Interviewer: The target is the co-chaperone DjlA N-terminal domain-containing protein from Rhodobacterales.

Target sequence: MFEKLLARLHLADPPETPMPPADAQHALGALLVRVAKADRTYLFAEIEEIDHLLTDLYDLNPVEAAQMRAQCEKLEAAMPDTAELAHILEAGITEADKERFVRALWRVSAADGHRHESETEVVALATEALGLATERVAALRDPA

Starting minibinder: SYRFEFSYASDDILVYIEIEDYDDGDLYVHLEVIWNGREIVVDETIDNYTMVVDNDIFLKVAKDGDYLYLWVLFYDGDDFESIDWTARRQ

The two are predicted to dock like this:
Amino acid sequence: MFEKLLARLHLADPPETPMPPADAQHALGALLVRVAKADRTYLFAEIEEIDHLLTDLYDLNPVEAAQMRAQCEKLEAAMPDTAELAHILEAGITEADKERFVRALWRVSAADGHRHESETEVVALATEALGLATERVAALRDPA
Amino acid sequence: SYRFEFSYASDDILVYIEIEDYDDGDLYVHLEVIWNGREIVVDETIDNYTMVVDNDIFLKVAKDGDYLYLWVLFYDGDDFESIDWTARRQ
């Protein structure tokens, strides 16, 4: 089996996803990935929600969104400090965009139909650098 | 129809994938994997551009015009490795 699989591996290597620039778009995507991973799972439902959010936020087609998510996965792995990612995001966005991005973080946390304490903690750490009041961040999760 | 082949090899993962696109909304996927001491062969036609194997291997296809993008995740609960490819119809 193993030797037959090796015989099917042709000379073409798969392209590696490059490390993206650490800018506001990729910092948001990395934070979305981190929320999705916070309960030690990275479920397909959360992957689909991230792609949907990137499509809507940045006007991407499905291929562009999936490619951007793959880049954001590499950035997330390379930057373990959530506060640093959140600072990069904050530096590149307007006040008007802050609440929209917090809603995106909550959307990913809810994608599998369950709420997890660890995802709430990641969202709280991510939003602290944005300067939003704790009550406002909580209100964006459960609008009336 | 268009046929695509993809392969990847690392210390931990060997994977070979064939995708045949019949341009009717269906994709035929042939997947061969060696990972975590497992040897897996799957042949499946999918109509939603996604496939899940044993809850720990996830495959997604996206299409835009002439481009096909394939992304595969291997996830054991603590670590993950994802691999992606882009191909173009000629």
């Amino acid at each position: 089996m193993f030797e037959k699989l090796l015989a099917r591996l042709h000379l073409a290597d798969p392209p590696e996803t490059p490390m993206p620039p650490a800018d506001a778009q990729h910092a948001l995507g990395a934070l979305l990935v981190r929320v999705a991973k916070a309960d030690r799972t990275y479920l397909f439902a959360e992957i689909e929600e991230i792609d949907h959010l990137l499509t809507d936020l940045y006007d991407l087609n499905p291929v562009e969104a999936a490619q951007m998510r793959a880049q954001c996965e590499k950035l997330e792995a390379a930057m373990p400090d959530t506060a640093e990612l959140a600072h990069i995001l904050e530096a590149g966005i307007t006040e008007a965009d802050k609440e929209r991005f917090v809603r995106a973080l909550w959307r990913v946390s809810a994608a599998d139909g369950h709420r997890h304490e660890s995802e709430t903690e990641v969202v709280a750490l991510a939003t602290e650098a944005l300067g939003l009041a704790t009550e406002r961040v909580a209100a964006l999760r459960d609008p009336a | 129809s268009y046929r695509f082949e993809f392969s990847y090899a690392s210390d931990d993962i060997l994977v070979y994938i064939e995708i045949e696109d019949y341009d009717d909304g269906d994709l035929y996927v042939h997947l061969e994997v060696i990972w975590n001491g497992r040897e897996i062969v799957v042949d499946e036609t999918i109509d939603n551009y996604t496939m899940v194997v044993d809850n720990d291997i996830f495959l997604k296809v996206a299409k835009d015009g002439d481009y096909l993008y394939l992304w595969v995740l291997f996830y054991d609960g603590d670590d993950f490795e994802s691999i992606d490819w882009t191909a173009r119809r000629q």

Designer: All structures and binding effects here come from computation, not measurement.

Interviewer: The first mutant is I34F/K63F/W85F. Binder Ile34 rests on the target's Phe2 and Leu5, Lys63 grazes its Val63, and Trp85 meets its Pro14 and Pro15. What happens?

Designer: Predicted binding is weaker. No reliable pose emerges, so the cause is unclear, and the starting design remains the parent.

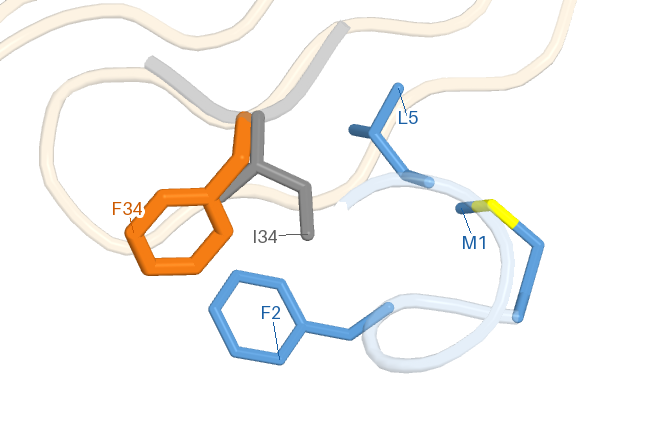
I34F near target Met1, Phe2 and Leu5, with the old side chain gray, the new one orange and target residues blue. The close-ups each come from a single predicted structure, whose polar contacts are dashed; the description keeps to bonds found in a majority of the models.

Interviewer: And L14N/Y75F/F80M? Binder Leu14 touches target Leu5 and Leu9, Tyr75 touches target Arg40, and Phe80 lies against target Lys37 and Glu73.

Designer: This gives weaker predicted binding, again without a dependable pose, so the parent stays. No edit can be singled out.

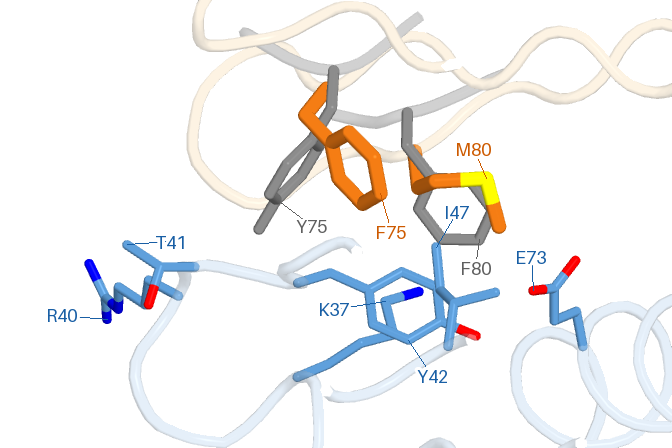
F80M and Y75F near target Lys37, Arg40, Tyr42 and Glu73.

Interviewer: H30Y/D64Y/F80M repeats that methionine edit. Binder His30 has no stable partner, while Asp64 hydrogen-bonds to target Asn61 and touches target Val63.

Designer: Predicted binding is much stronger, making this the parent. On the target, Tyr30 reaches Lys4, Tyr64 covers Asn61, Pro62 and Val63, and Met80 meets Lys37 and Tyr42. The tyrosine rings may bury more surface, though the edits share the credit.

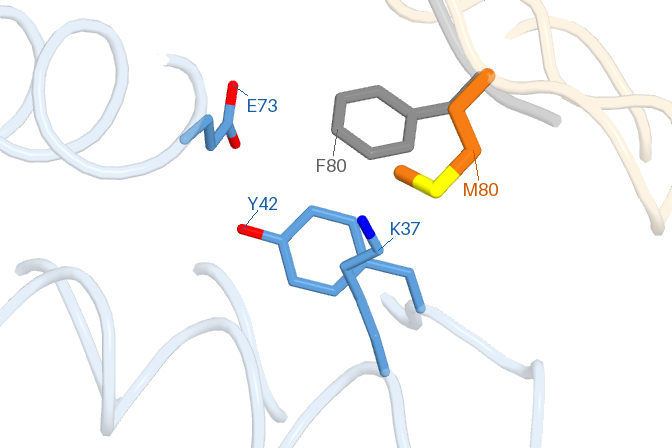
F80M beside target Lys37, Tyr42 and Glu73.

Interviewer: What about F58P alone? Binder Phe58 sits against the target's Phe44.

Designer: It yields stronger predicted binding and is kept. Proline still touches Phe44, while binder Leu73 and Tyr75 gain contact with target Tyr42. The neighbouring strand may settle differently.

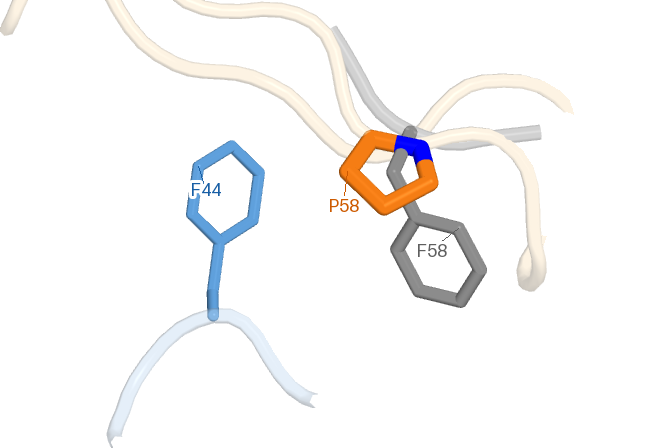
F58P beside target Phe44.

Interviewer: Take K60Y/Y64D/W71F. Binder Lys60 forms salt bridges with target Glu48 and Asp51, and Tyr64 covers the target's Pro62 patch. Binder Trp71 touches target Ile47 and Arg69 and hydrogen-bonds to target Glu73.

Designer: Predicted binding is far weaker, with no trustworthy pose, and the edits are dropped. Removing the lysine's charge and the tyrosine's ring could both be costly.

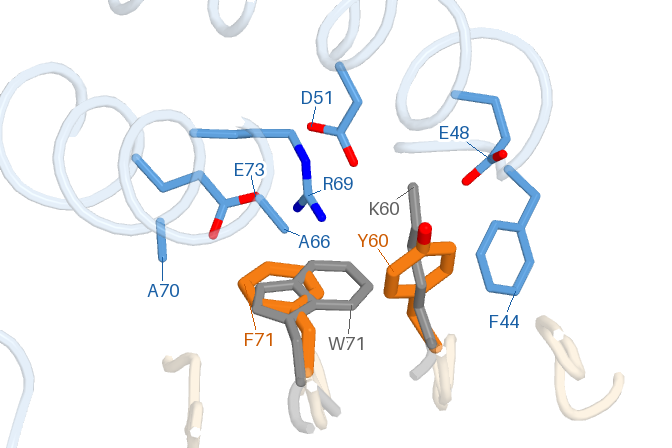
K60Y and W71F laid onto the parent's pose, near target Glu48, Asp51, Arg69 and Glu73.

Interviewer: W71E/L73F replaces that tryptophan differently, along with binder Leu73, which touches target Tyr42.

Designer: We get stronger predicted binding and a new parent. Glu71 forms a salt bridge with target Arg69, despite the like charge of target Glu73 nearby. Binder Phe73 nestles against target Phe44 and Ile47, and binder Tyr75 now hydrogen-bonds to the target backbone at Tyr42 and Phe44. Charge pairing and hydrophobic packing probably both help.

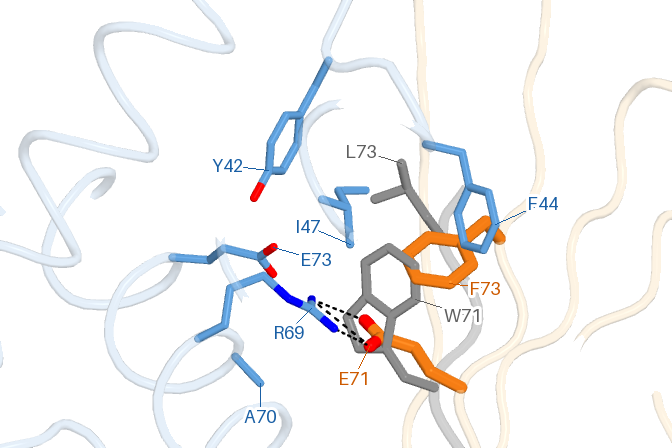
W71E and L73F near target Phe44, Ile47, Arg69 and Glu73.

Interviewer: How does S7A/A9Q/L14E fare? Binder Ser7 skims target Arg8 and Asp13, Ala9 brushes target Leu9, and Leu14 contacts target Leu5 and Leu9.

Designer: Predicted binding is stronger, so all three carry forward. Ala7 meets target Leu11, and Gln9 touches target Leu9 and makes a backbone hydrogen bond to target Asp13. Glu14 retains only Leu5, while binder Glu32 gains a hydrogen bond to target Lys4's backbone. The target's N-terminal stretch may be better seated.

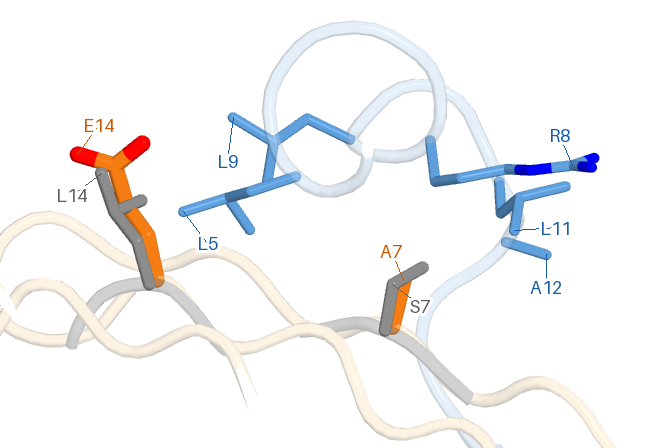
S7A and L14E near target Leu5, Arg8, Leu9 and Leu11.

Interviewer: Y67F removes a hydroxyl from binder Tyr67, which leans on target Val63.

Designer: Predicted binding is essentially unchanged, and the parent stands. Phenylalanine makes the same contact, suggesting the hydroxyl adds little.

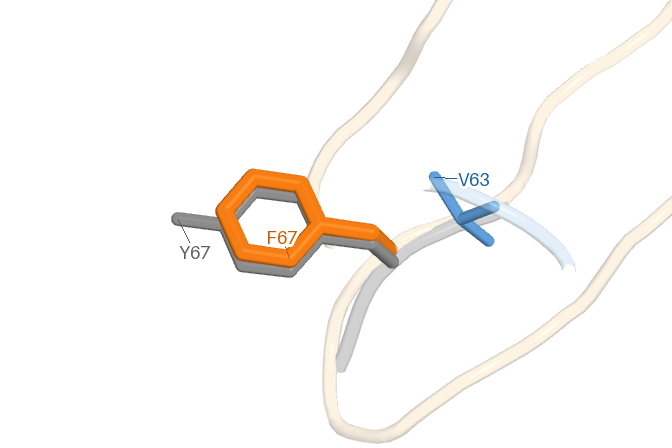
Y67F beside target Val63.

Interviewer: Consider A7Y/E32Q/W85Y. Binder Ala7 touches target Leu11, and Trp85 target Pro14. Binder Glu32 contacts target Phe2, Lys4 and Leu5, hydrogen-bonding to the backbone of the latter two.

Designer: The mutant is set aside with weaker predicted binding. Tyr7 spreads over target Phe2, Leu6 and Leu11, but Gln32 keeps only Phe2, and Tyr85 hardly reaches the target's prolines. A carboxylate may suit the backbone amides at the start of that helix better than glutamine does.

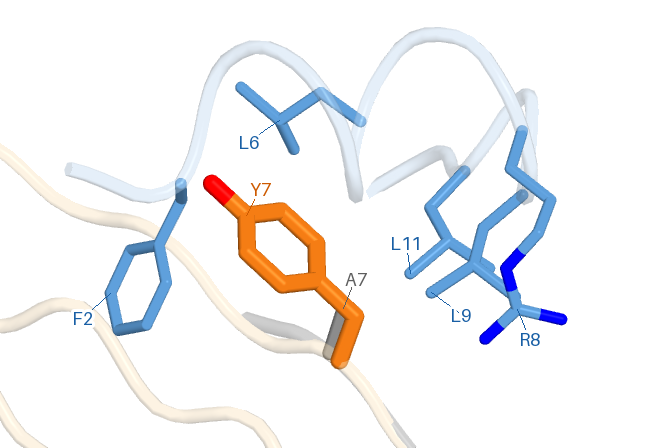
A7Y near target Phe2, Leu6 and Leu11.

Interviewer: What does P58E do, where the binder's proline meets target Phe44?

Designer: It makes predicted binding weaker, so proline stays. Glutamate still touches Phe44, but a negative charge probably fits poorly against that nonpolar ring. Distant hydrogen bonds from binder Gln9 and Glu32 also disappear.

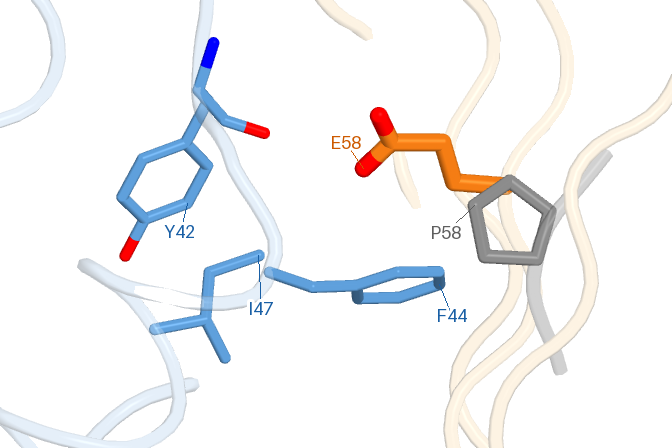
P58E near target Tyr42, Phe44 and Ile47.

Interviewer: E32V/Y64R changes the binder glutamate that holds the target's backbone and the tyrosine covering its Asn61, Pro62 and Val63.

Designer: Predicted binding comes out weaker, and neither is kept. Val32 touches only target Leu5, and Arg64 only target Asn61. Valine's side chain cannot hydrogen-bond, and arginine seems a poor substitute for the ring.

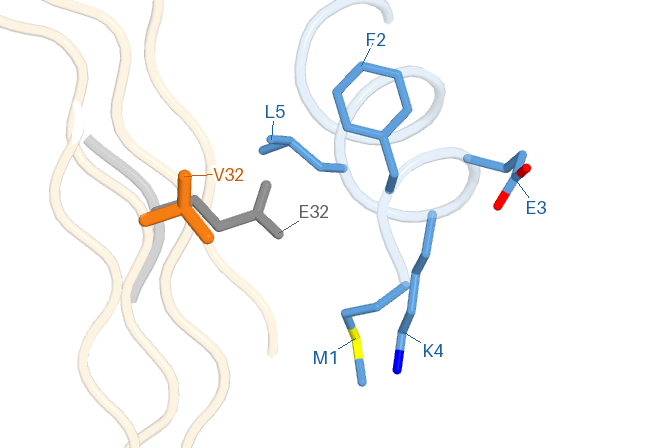
E32V near target Phe2, Lys4 and Leu5.

Interviewer: And F4Y/P58F? Binder Phe4 has no lasting target contact, and Pro58 sits on target Phe44.

Designer: Predicted binding barely moves, so the parent holds. Tyr4 finds no partner either, and Phe58 touches Phe44. Proline's earlier advantage isn't apparent here, and the contacts don't say why.

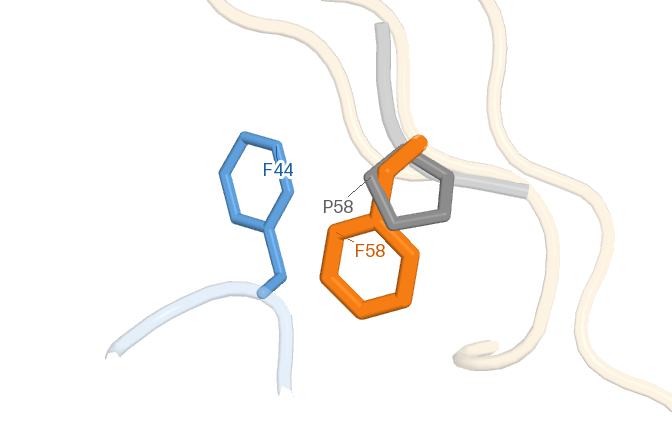
P58F beside target Phe44.

Interviewer: In E14L/I40V/Y67E, binder Glu14 starts on target Leu5, Ile40 just reaches target Phe2, and Tyr67 rests on target Val63.

Designer: The parent remains, as predicted binding is about level. Each replacement keeps the same partner. These positions look tolerant, so Glu14 may have contributed little to the earlier gain.

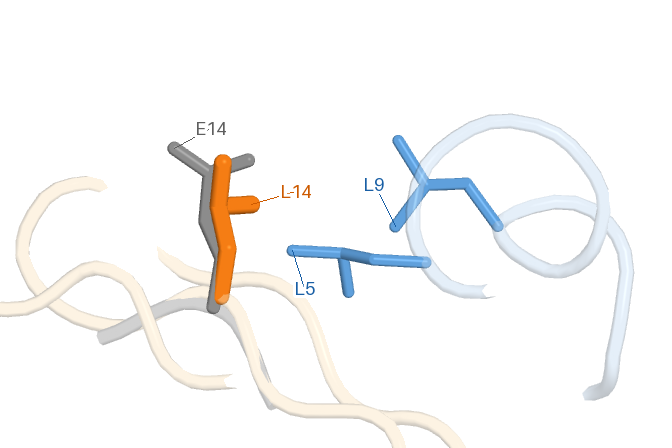
E14L near target Leu5 and Leu9.

Interviewer: E5L/E39L/E71M removes three binder acids. Glu5 pairs with target Arg8, Glu39 touches target Phe2, and Glu71 pairs with target Arg69.

Designer: Predicted binding becomes much weaker, and the acids stay. Leu5 meets target Leu11, Leu39 loses steady contact, and Met71 merely rests on Arg69. Binder Glu32 picks up target Arg8, but that apparently cannot offset the lost charge pairs.

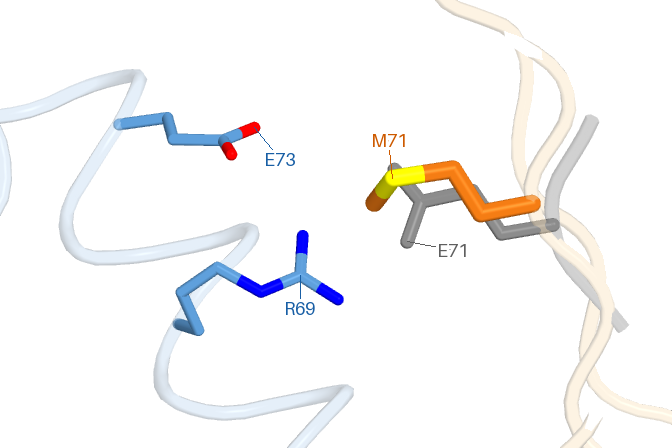
E71M near target Arg69 and Glu73.

Interviewer: What about V15R/I40F/W85K? Binder Val15 and Ile40 lightly touch target Leu5 and Phe2 respectively, and Trp85 lies on target Pro14.

Designer: The result is far weaker predicted binding, so we keep the parent. The pose shifts, and neither Arg15 nor Phe40 holds a contact. Lys85 forms a salt bridge with target Asp13, but giving up the ring against proline may cost more.

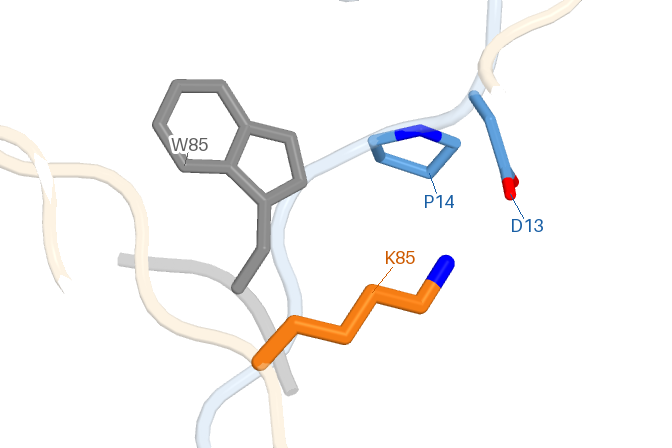
W85K near target Asp13 and Pro14.

Interviewer: Then V41I/A62W/F73E. Binder Val41 touches target Phe2, Ala62 meets target Pro62 and Val63, and Phe73 lies against target Phe44 and Ile47.

Designer: Much weaker predicted binding rules these out. Ile41 keeps Phe2, and Trp62 touches target Pro62 and Ala66. Binder Glu73 gives up the hydrophobic contacts and sits near the target's own Glu73, while binder Lys60 loses its bridge to target Asp51. Repulsion and crowding are both plausible.

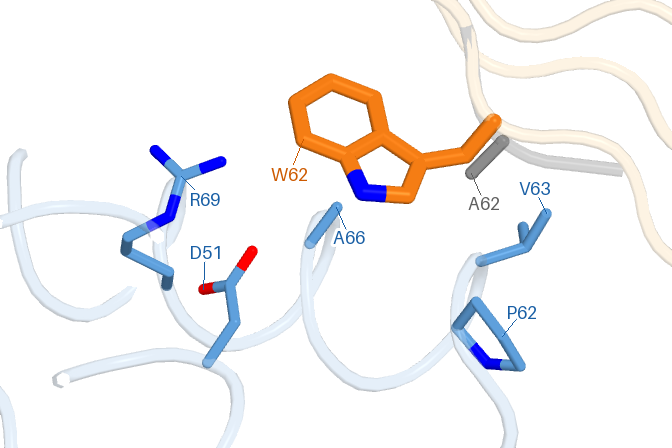
A62W near target Asp51, Pro62, Val63 and Ala66.

Interviewer: How about Q9A/P58F? Binder Gln9 touches target Leu9 and makes a backbone hydrogen bond to target Asp13, while Pro58 meets target Phe44.

Designer: There is no real change in predicted binding, and the parent stays. Ala9 loses Leu9 but retains the backbone bond, and Phe58 keeps Phe44. The glutamine side chain appears dispensable.

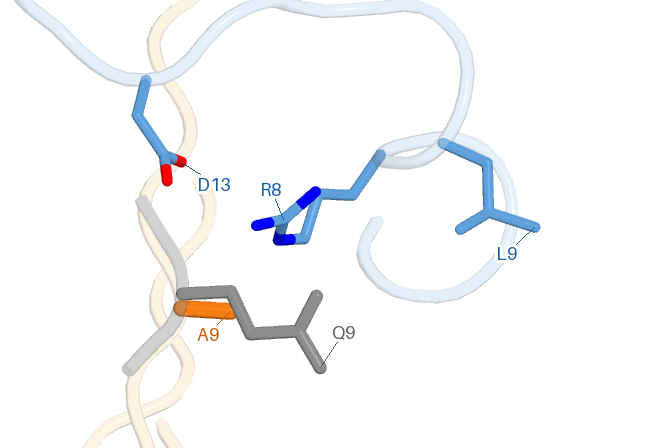
Q9A near target Arg8, Leu9 and Asp13.

Interviewer: Which design is best overall?

Designer: The one combining H30Y/D64Y/F80M, F58P, W71E/L73F and S7A/A9Q/L14E. Its modelled interface is confident, and predicted binding is much stronger than at the start.

Final sequence: SYRFEFAYQSDDIEVYIEIEDYDDGDLYVYLEVIWNGREIVVDETIDNYTMVVDNDIPLKVAKYGDYLYLEVFFYDGDDMESIDWTARRQ

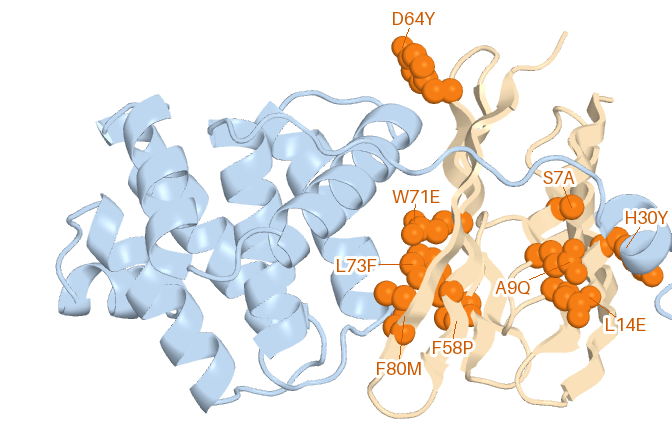
The whole final complex, with the target pale blue, the binder pale orange and side chains that differ from the start as orange spheres.

Interviewer: What does this target want from a binder?

Designer: The predictions favor nonpolar packing flanked by matched charges, though most evidence comes from combined edits. Around target Phe44 and Ile47, that means binder Phe73 and proline or phenylalanine at 58, with Tyr75 bonding to the nearby target backbone. Aromatic rings suit binder position 64, over target Pro62 and Val63, and position 85, where tryptophan covers target Pro14.

Among charges, they favor binder Glu5 facing target Arg8, Glu71 facing target Arg69, Lys60 facing target Asp51, and Glu32 at the backbone of target Lys4 and Leu5. Binder positions 9, 14 and 67 seem more forgiving. The predictions argue against acids at binder 58 or 73, against replacing those paired charges, and, more tentatively, against bulky rings at 7 or 62.